# Side-chain recognition between a minibinder and a maltosyltransferase domain protein

The starting design is a 79-residue minibinder that lays its strands, its loops and one helix against the target, a bacterial alpha-1,4-glucan:maltose-1-phosphate maltosyltransferase C-terminal domain-containing protein.

Target sequence: MNEYFRPNLWTNTPDILPFVLQEGGRPAFMIRVALAATLSPLYGIYSGYELCENEALPGREEYLDSEKYQYKKRDWNAPGNIKDWIARLNKIRKENRALQGYTNLRFHDAENDAILFYSKMTAARDNIILVVVNLDPHRKQNSFVYVPIESFGQMESDAYQVQDLLSGATYTWRGRRNYVELDPDVQPAHIFLVRR

Starting design: GNLADVIGYFVAPIKKDGKYYVLVVVRGKAKKLVREALKDVEVVEDADFSAVVFKAKSKKESEEIAKTIEKTVYDYLKS

The two are predicted to dock like this:
Amino acid sequence: MNEYFRPNLWTNTPDILPFVLQEGGRPAFMIRVALAATLSPLYGIYSGYELCENEALPGREEYLDSEKYQYKKRDWNAPGNIKDWIARLNKIRKENRALQGYTNLRFHDAENDAILFYSKMTAARDNIILVVVNLDPHRKQNSFVYVPIESFGQMESDAYQVQDLLSGATYTWRGRRNYVELDPDVQPAHIFLVRR
Amino acid sequence: GNLADVIGYFVAPIKKDGKYYVLVVVRGKAKKLVREALKDVEVVEDADFSAVVFKAKSKKESEEIAKTIEKTVYDYLKS
């Protein structure tokens, strides 16, 4: 186990993370795990995070022992869980070497300050990942973002494809300035693979 | 404090090529307070609105930097 990076997303200060997750709800859980999965080569989550719970797990398990509460208990398949989101992020990390290290992490401009935009790429530029995160868990946000096209040999007049590895959708982008939008109730992040 | 500044709050200690760093994602006034609390620590990347990467001299210092960030953000949220 890598002791330098703790395996869960919670801080050593017990009160910060509960405030953030309590106020932001399910989108806040999705945002935080997307950031962890793409900004760090090592991350982990504890049991129950995928259920978007903001209380300690042992207390929930004690509630599960009560008879007649199957509709009132947290069920591991409860609506609103983020298991599929986490599984997609884990698959993306496993399949993309750019996300397995800190090489070439760069933050780039977005016209909306609720949108965080960054890139990760291998030194050989054979794996180029662009990440867009909506940091507002409550509202759909859109922005133009400024893609580091020179890093993969494109000029302002050139078209290139990006594939959102989370949704599977492919878009044709052109030049540096391109449009993104993210509804936190659908998908609070894009993880784009640049295709040539 | 303003929750919008910290909704994407994230702190990650990083080890790369034998060197130690701390990445923090935090915005607005919370970011300013983190920068002031760590004004003597080298910054190796600063995305003006959303992220800072600090360079630590050791694993122990990276843990201390992370704790300082967490305390600063916690105090901001409670103010």

From the binder's first strand, Phe10 reaches a hydrophobic patch formed by target Leu9, Leu35, Ala36 and Leu39. Binder Leu23, Glu45, Ala47 and Ala51 gather around target Phe107, while binder Tyr9, Val73 and Tyr74 meet target Ile16. From a loop, binder Arg27 forms a salt bridge with target Asp113.

All structures and changes in binding described here are computed, not measured. Each design is made from, and compared with, the best so far, called the working design.

## Tyrosine in place of Glu45, arginine in place of Lys59

Swapping in tyrosine at 45 and arginine at 59 is predicted to leave a weaker binder. Glu45, on the third strand, lies against target Phe107 and hydrogen-bonds to its backbone, whereas Lys59, on the second helix, has no lasting contact. Losing that hydrogen bond may matter, but the variant cannot be placed reliably and the swaps are not separated. Neither is kept.

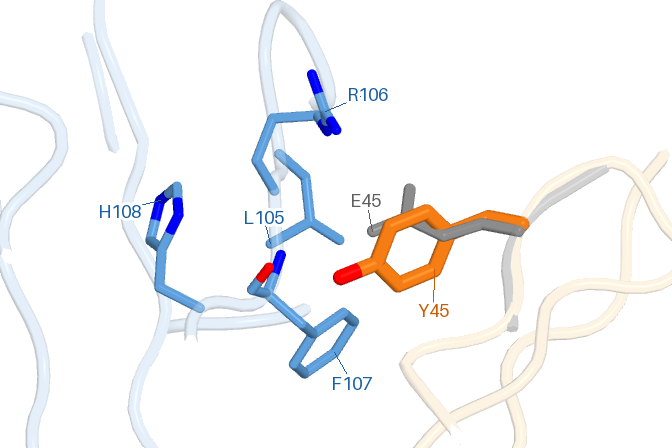
Tyrosine in place of Glu45, overlaid on the earlier pose, with the old side chain gray, the new one orange and target residues, including Arg106 and Phe107, blue. The close-ups each come from a single predicted structure, whose polar contacts are dashed; the discussion ignores those that don't recur across predictions.

## Tyrosine in place of both Arg27 and Glu45

Predicted binding with tyrosines at 27 and 45 is greatly impaired, and no dependable pose emerges. Arg27 pairs with target Asp113, hydrogen-bonds to its backbone and touches target Leu135. A rigid, neutral ring may fit there poorly, although its effect is mixed with that of the second tyrosine. The starting design stands.

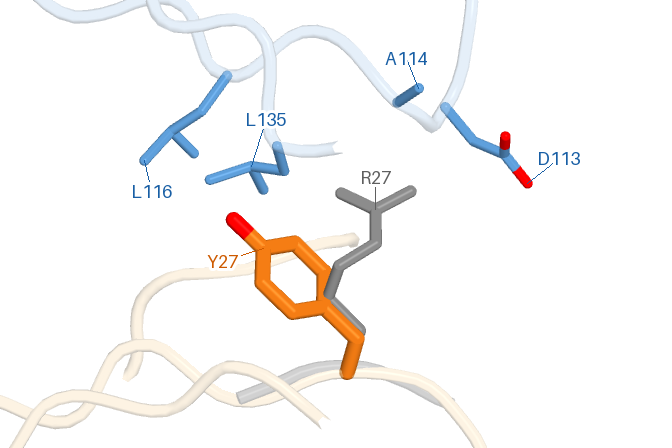
Tyrosine in place of Arg27, overlaid on the earlier pose near target Asp113 and Leu135.

## Leucine in place of Phe10, glutamate in place of Arg27

Carrying leucine at 10 and glutamate at 27, the binder is expected to attach far less firmly, and both are dropped. Without a trustworthy pose, the reasons are inferred from the old contacts: leucine offers the hydrophobic patch less surface, and glutamate would bring a like charge toward target Asp113.

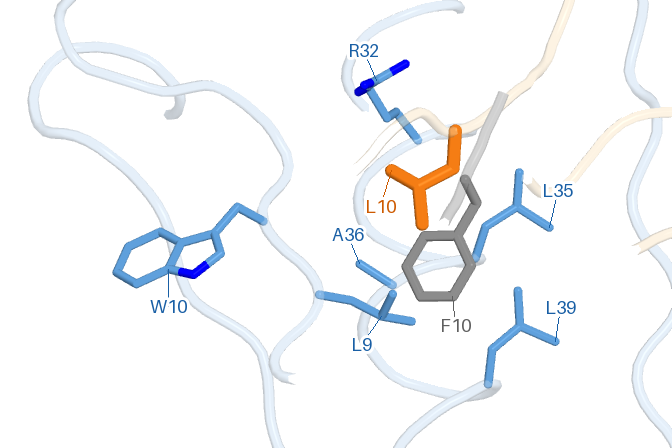
Leucine in place of Phe10, with target Leu9, Leu35, Ala36 and Leu39.

## Tyrosine in place of Phe10

What tyrosine at 10 does to predicted binding is leave it about as it is. The binder shifts, and the ring keeps target Leu9 and Leu39 while giving up Leu35 and Ala36. It gains contact with target Arg32 and a hydrogen bond to the backbone of target Trp10. The exchange appears roughly even, and Phe10 stays.

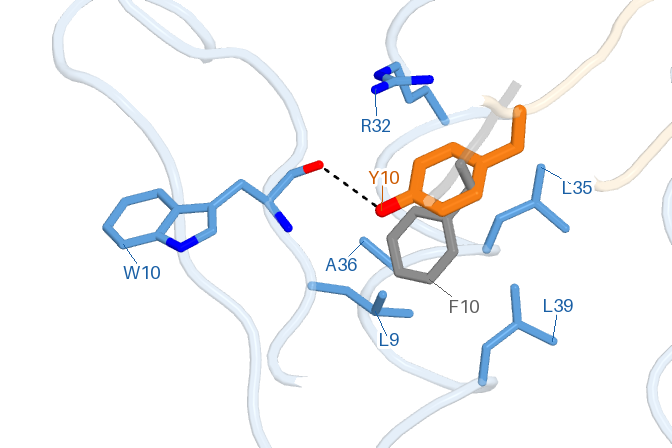
Tyrosine in place of Phe10, with target Leu9, Trp10, Arg32 and Leu39.

## Leucine in place of Val6, valine in place of Ile14, tyrosine in place of Arg27

Swapping in these three residues is predicted to leave a much weaker binder, with no reliable placement. Val6, in a loop, only grazes target Val20, and Ile14, on the first strand, only grazes target Tyr4. Arg27 has the most to lose, and tyrosine there again accompanies a large decline, which suggests a cause without isolating it. None is retained.

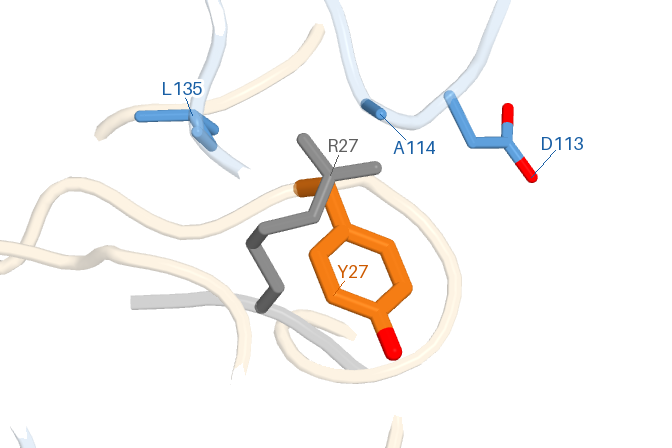
Tyrosine in place of Arg27, with target Asp113, Ala114 and Leu135.

## Leucine in place of Ile7, lysine in place of Glu45, glutamine in place of Ser79

Modelled binding under these three swaps is roughly preserved. In a shifted pose, loop residue 7 keeps target Pro137 and trades target Leu135 for Asp136. Lys45 loses the glutamate's hold on target Phe107 and sits near the like charge of target Arg106, while residue 79 remains unengaged. Either Glu45 is dispensable or the other changes compensate. The working design is unchanged.

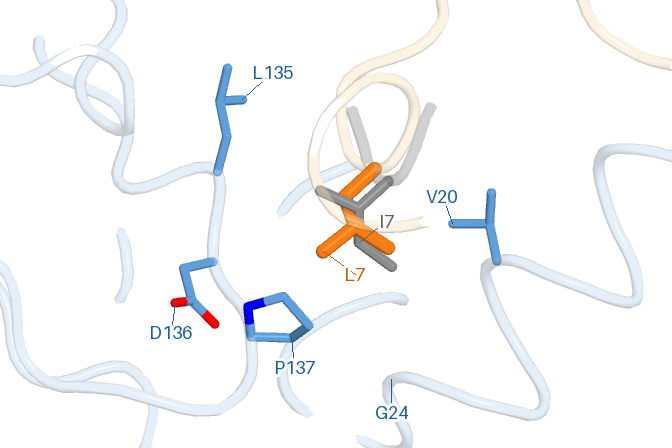
Leucine in place of Ile7, with target Leu135, Asp136 and Pro137.

## Phenylalanine in place of Val6, alanine in place of Ile7, arginine in place of Tyr9

Carrying these three loop swaps, the binder is expected to attach less firmly, and they are set aside. The pose is uncertain. Alanine may be too short to cover target Leu135 and Pro137, and arginine may suit target Ile16 less well than a ring does. The added bulk near target Val20 could also contribute.

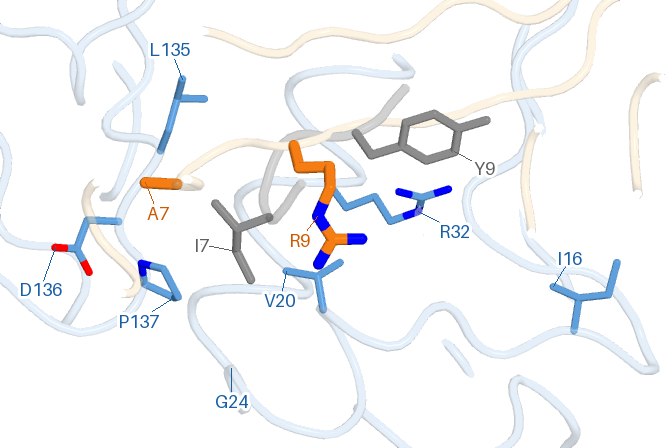
Arginine in place of Tyr9 and alanine in place of Ile7, with target Ile16, Arg32, Leu135 and Pro137.

## Leucine in place of Val11, glutamate in place of Lys16, isoleucine in place of Val73

What these three swaps do to predicted binding is strengthen it greatly. Val11 and Lys16, on the first strand, have no steady partners. After the change, binder Leu11 brushes target Phe5 and Trp10, and binder Glu16 rests on target Tyr102 and Thr103, hydrogen-bonding to the former's backbone. On the second helix, Ile73 maintains contact with target Ile16.

The pose also shifts, bringing binder Tyr21 onto target Tyr102 and binder Glu45 onto target Arg106. The glutamate's new foothold is a plausible contributor, but credit belongs to the set. All three enter the working design.

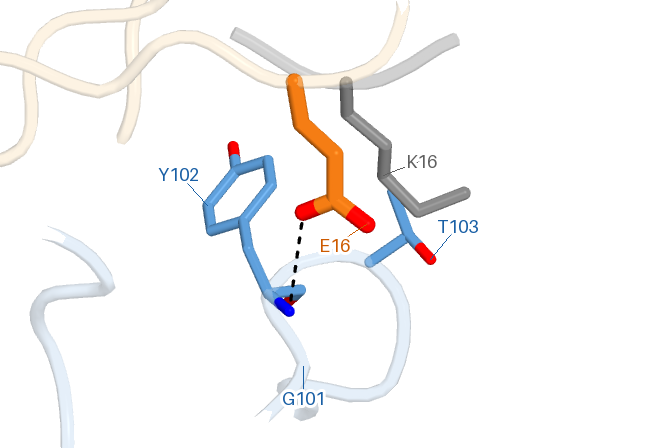
Glutamate in place of Lys16, with target Gly101, Tyr102 and Thr103.

## Phenylalanine in place of Ile14, alanine in place of Phe49, arginine in place of Glu70

Swapping in this trio is predicted to leave a weaker binder. Residue 14 keeps target Tyr102 but loses Pro41, loop residue 49 moves from target Asp113 to Leu116, and helix residue 70 still only skims the target around Thr13. Elsewhere, binder Tyr21 and Glu45 release target Tyr102 and Arg106, breaking a salt bridge with the latter. New contacts from binder Leu23 and Ser50 apparently fail to compensate, and the swaps are dropped.

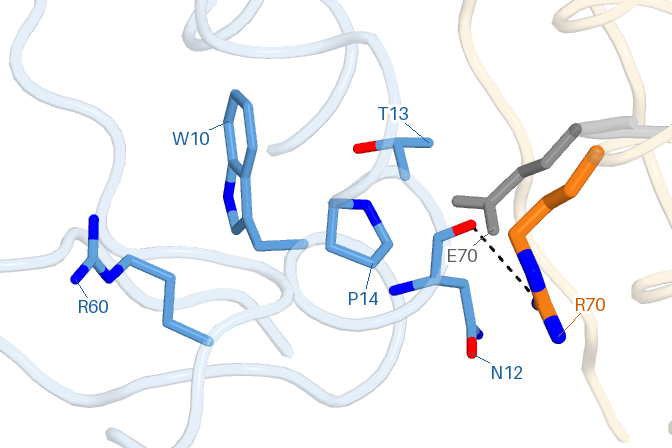
Arginine in place of Glu70, with target Asn12 and Thr13.

## Glutamine in place of Arg27

Computed binding with glutamine at 27 is essentially preserved. The salt bridge to target Asp113 and the contact with target Ala114 disappear, while contact with target Leu135 survives. In this working design, then, the positive charge seems unnecessary, and a flexible, neutral side chain can serve. Arg27 remains.

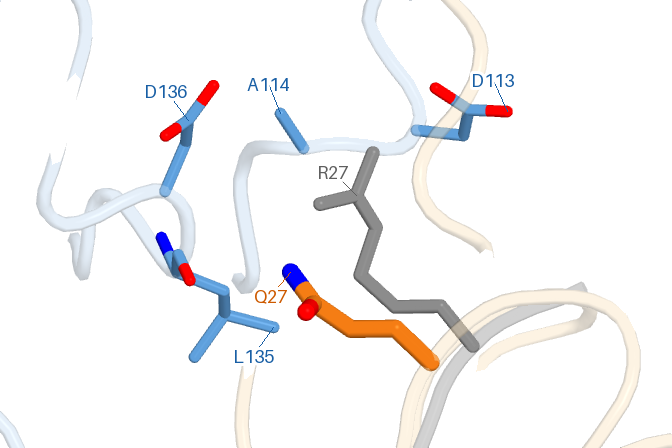
Glutamine in place of Arg27, with target Asp113, Ala114 and Leu135.

## Proline in place of Ala47, lysine in place of Tyr74

Carrying proline at 47 and lysine at 74, the binder is expected to attach much less firmly. Ala47 rests on target Phe107, whereas proline merely grazes target Arg106 and, lacking an amide hydrogen, may distort the third strand. Lys74 exchanges a faint contact with target Ile16 for a salt bridge to target Asp15. The binder moves, however, and its Ile7, Phe10 and Glu16 each lose an interaction. Neither swap is kept.

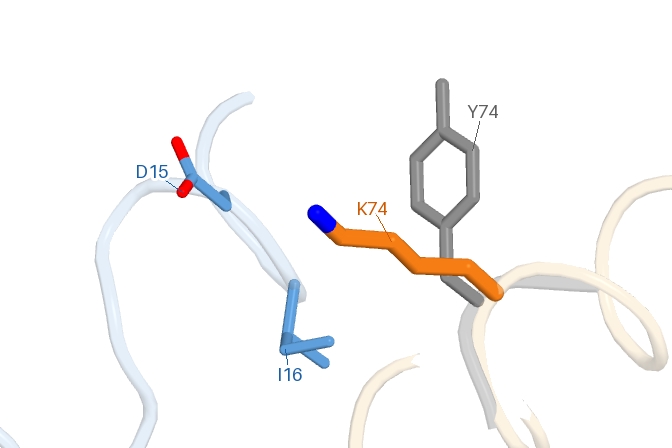
Lysine in place of Tyr74 near target Asp15 and Ile16, with the old binder overlaid on the new pose.

## Phenylalanine in place of Tyr9

What phenylalanine at 9 does to modelled binding is leave it much the same. The ring still lies on target Ile16, and the binder's backbone still hydrogen-bonds to target Arg32, so the hydroxyl appears to add little. Tyr9 stays.

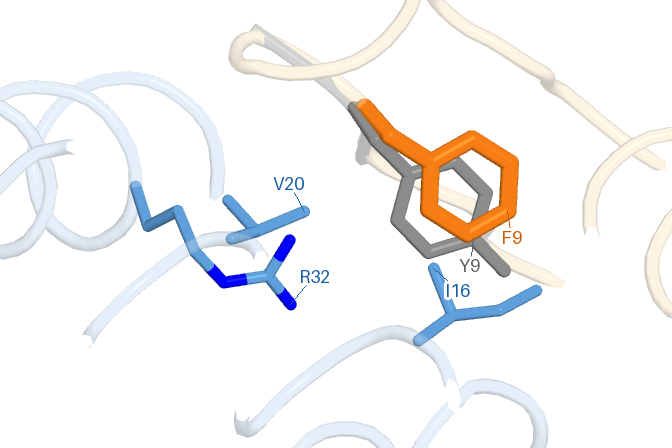
Phenylalanine in place of Tyr9, with target Ile16, Val20 and Arg32.

## Tryptophan in place of Ala51

Swapping in tryptophan at 51 is predicted to leave a far weaker binder. Ala51, on the fourth strand, sets its methyl group directly against target Phe107. The variant has no reliable pose, but an indole probably cannot fit in that space. Alanine is retained.

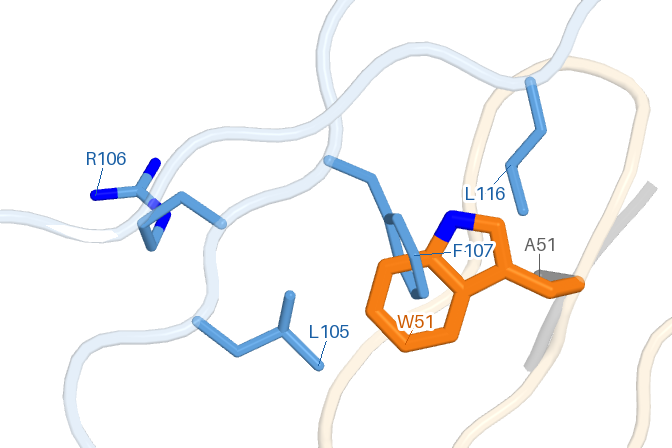
Tryptophan in place of Ala51, overlaid on the earlier pose near target Phe107 and Leu116.

## Arginine in place of Ile7

Predicted binding with arginine at 7 is greatly improved. In the working design, isoleucine touches target Glu23, Gly24 and Pro137 but cannot complement the acid's charge. Arginine forms a salt bridge with that glutamate and lies along target Pro137 and His138, so both charge and reach seem useful.

The surrounding loop also engages: binder Val6 and Tyr9 meet target Val20, and binder Gly8 makes a backbone-to-backbone hydrogen bond with target Leu135. Arg7 joins the working design.

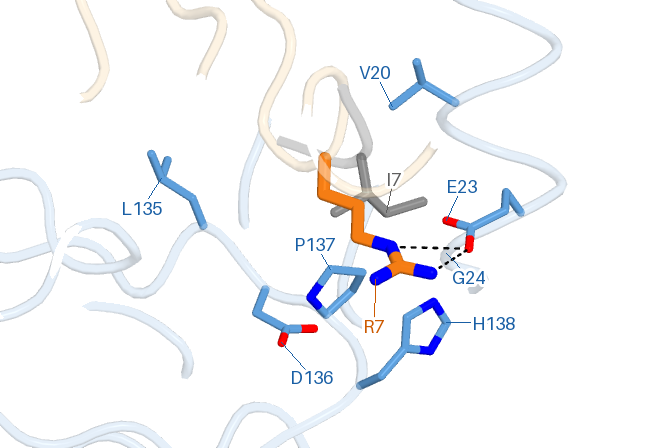
Arginine in place of Ile7, with target Glu23, Pro137 and His138.

## Leucine in place of Ser50

Carrying leucine at 50, the binder is expected to attach less firmly. This fourth-strand serine lightly touches target Asp113, Leu116 and Leu135, and leucine makes fuller contact with the first two. Although binder Leu3 gains target Glu23, binder Gly8 loses its hydrogen bond, and binder Tyr9 and Phe49 leave target Val20 and Asp113. The extra bulk may prop the interface apart. Ser50 stays.

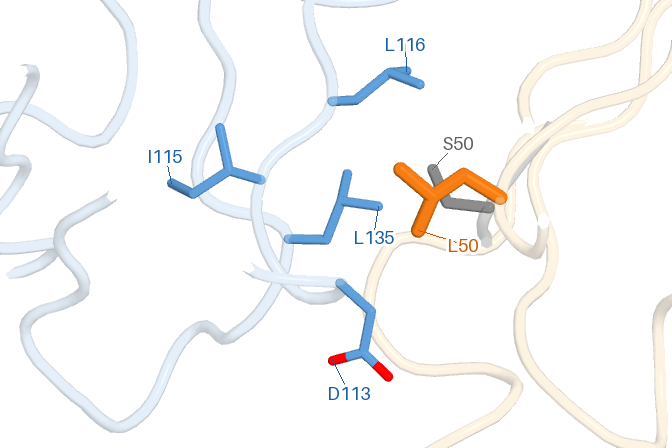
Leucine in place of Ser50, with target Asp113, Leu116 and Leu135.

## Glutamate in place of Asp46, glutamine in place of Ser62

What this pair does to computed binding is strengthen it. Residue 46, on the third strand, only brushes target Phe107 in either form, and residue 62, on the second helix, remains without a steady partner. Binder Glu45 even loses its salt bridge to target Arg106. The contacts do not explain the gain, but both swaps enter the working design.

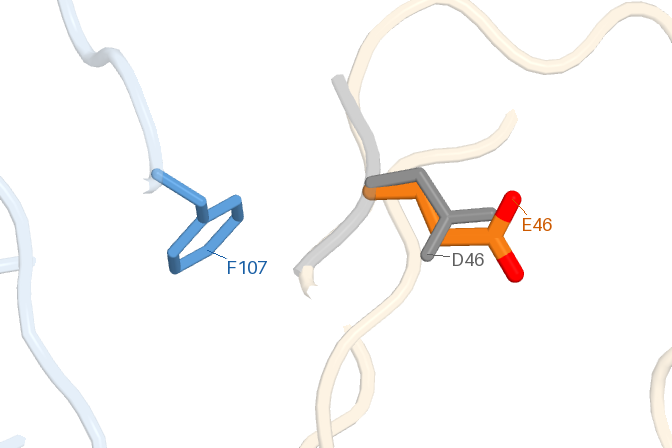
Glutamate in place of Asp46, with target Phe107.

## Isoleucine in place of Val25

Swapping in isoleucine at 25 is predicted to leave a much weaker binder. Val25, on the second strand, sits against target Leu116 and Leu135. Isoleucine keeps both and adds target Leu35, but the pose shifts. Binder Val6 leaves target Val20, binder Arg7 leaves target His138, and binder Gly8 loses its hydrogen bond. One extra carbon seems enough to unseat that loop, and valine is retained.

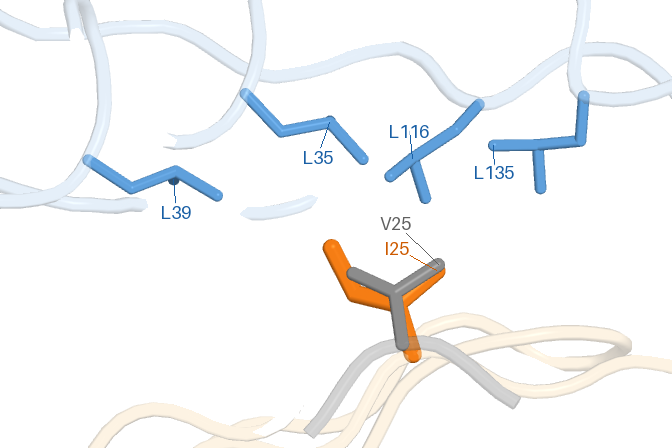
Isoleucine in place of Val25, with target Leu35, Leu116 and Leu135.

## The final design and what the target favors

The best design overall carries Arg7, Leu11, Glu16, Glu46, Gln62 and Ile73. It is predicted to bind far better than the start, with a confidently modelled interface.

Final design: GNLADVRGYFLAPIKEDGKYYVLVVVRGKAKKLVREALKDVEVVEEADFSAVVFKAKSKKEQEEIAKTIEKTIYDYLKS

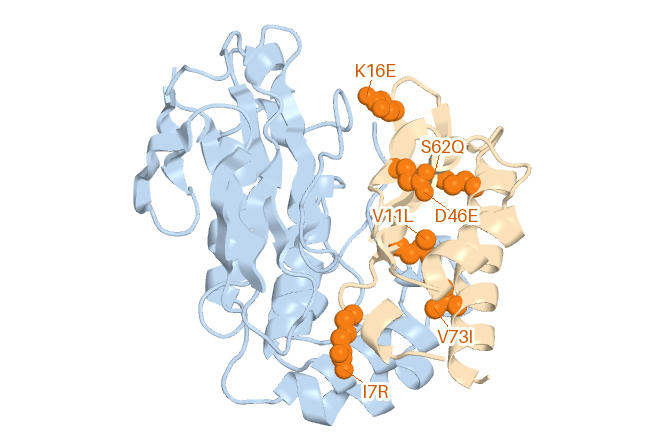
The final complex, with the target pale blue, the binder pale orange and side chains that differ from the start as orange spheres.

The predictions favor a closely fitted hydrophobic center. Aromatic rings suit binder position 10, on the patch around target Leu39, and position 9, on target Ile16, with phenylalanine and tyrosine about equal at each. Compact side chains suit the strands: valine at 25 and serine at 50 near target Leu116, and alanine at 47 and 51 against target Phe107.

Around this center, they favor arginine at binder position 7, paired with target Glu23 while the adjoining backbone hydrogen-bonds to target Leu135. Glutamate at 16, beside target Tyr102 and Thr103, is supported only together with binder Leu11 and Ile73, and binder Glu46 and Gln62 only as a pair. Position 27 accepts arginine or glutamine.

The predictions disfavor added bulk at binder positions 25, 50 and 51 and, on evidence from combined swaps alone, tyrosine or glutamate at 27, tyrosine at 45 and proline at 47. On this target, a new local contact is unlikely to help if it pulls the binder's loop at positions 6 to 9 away from its partners.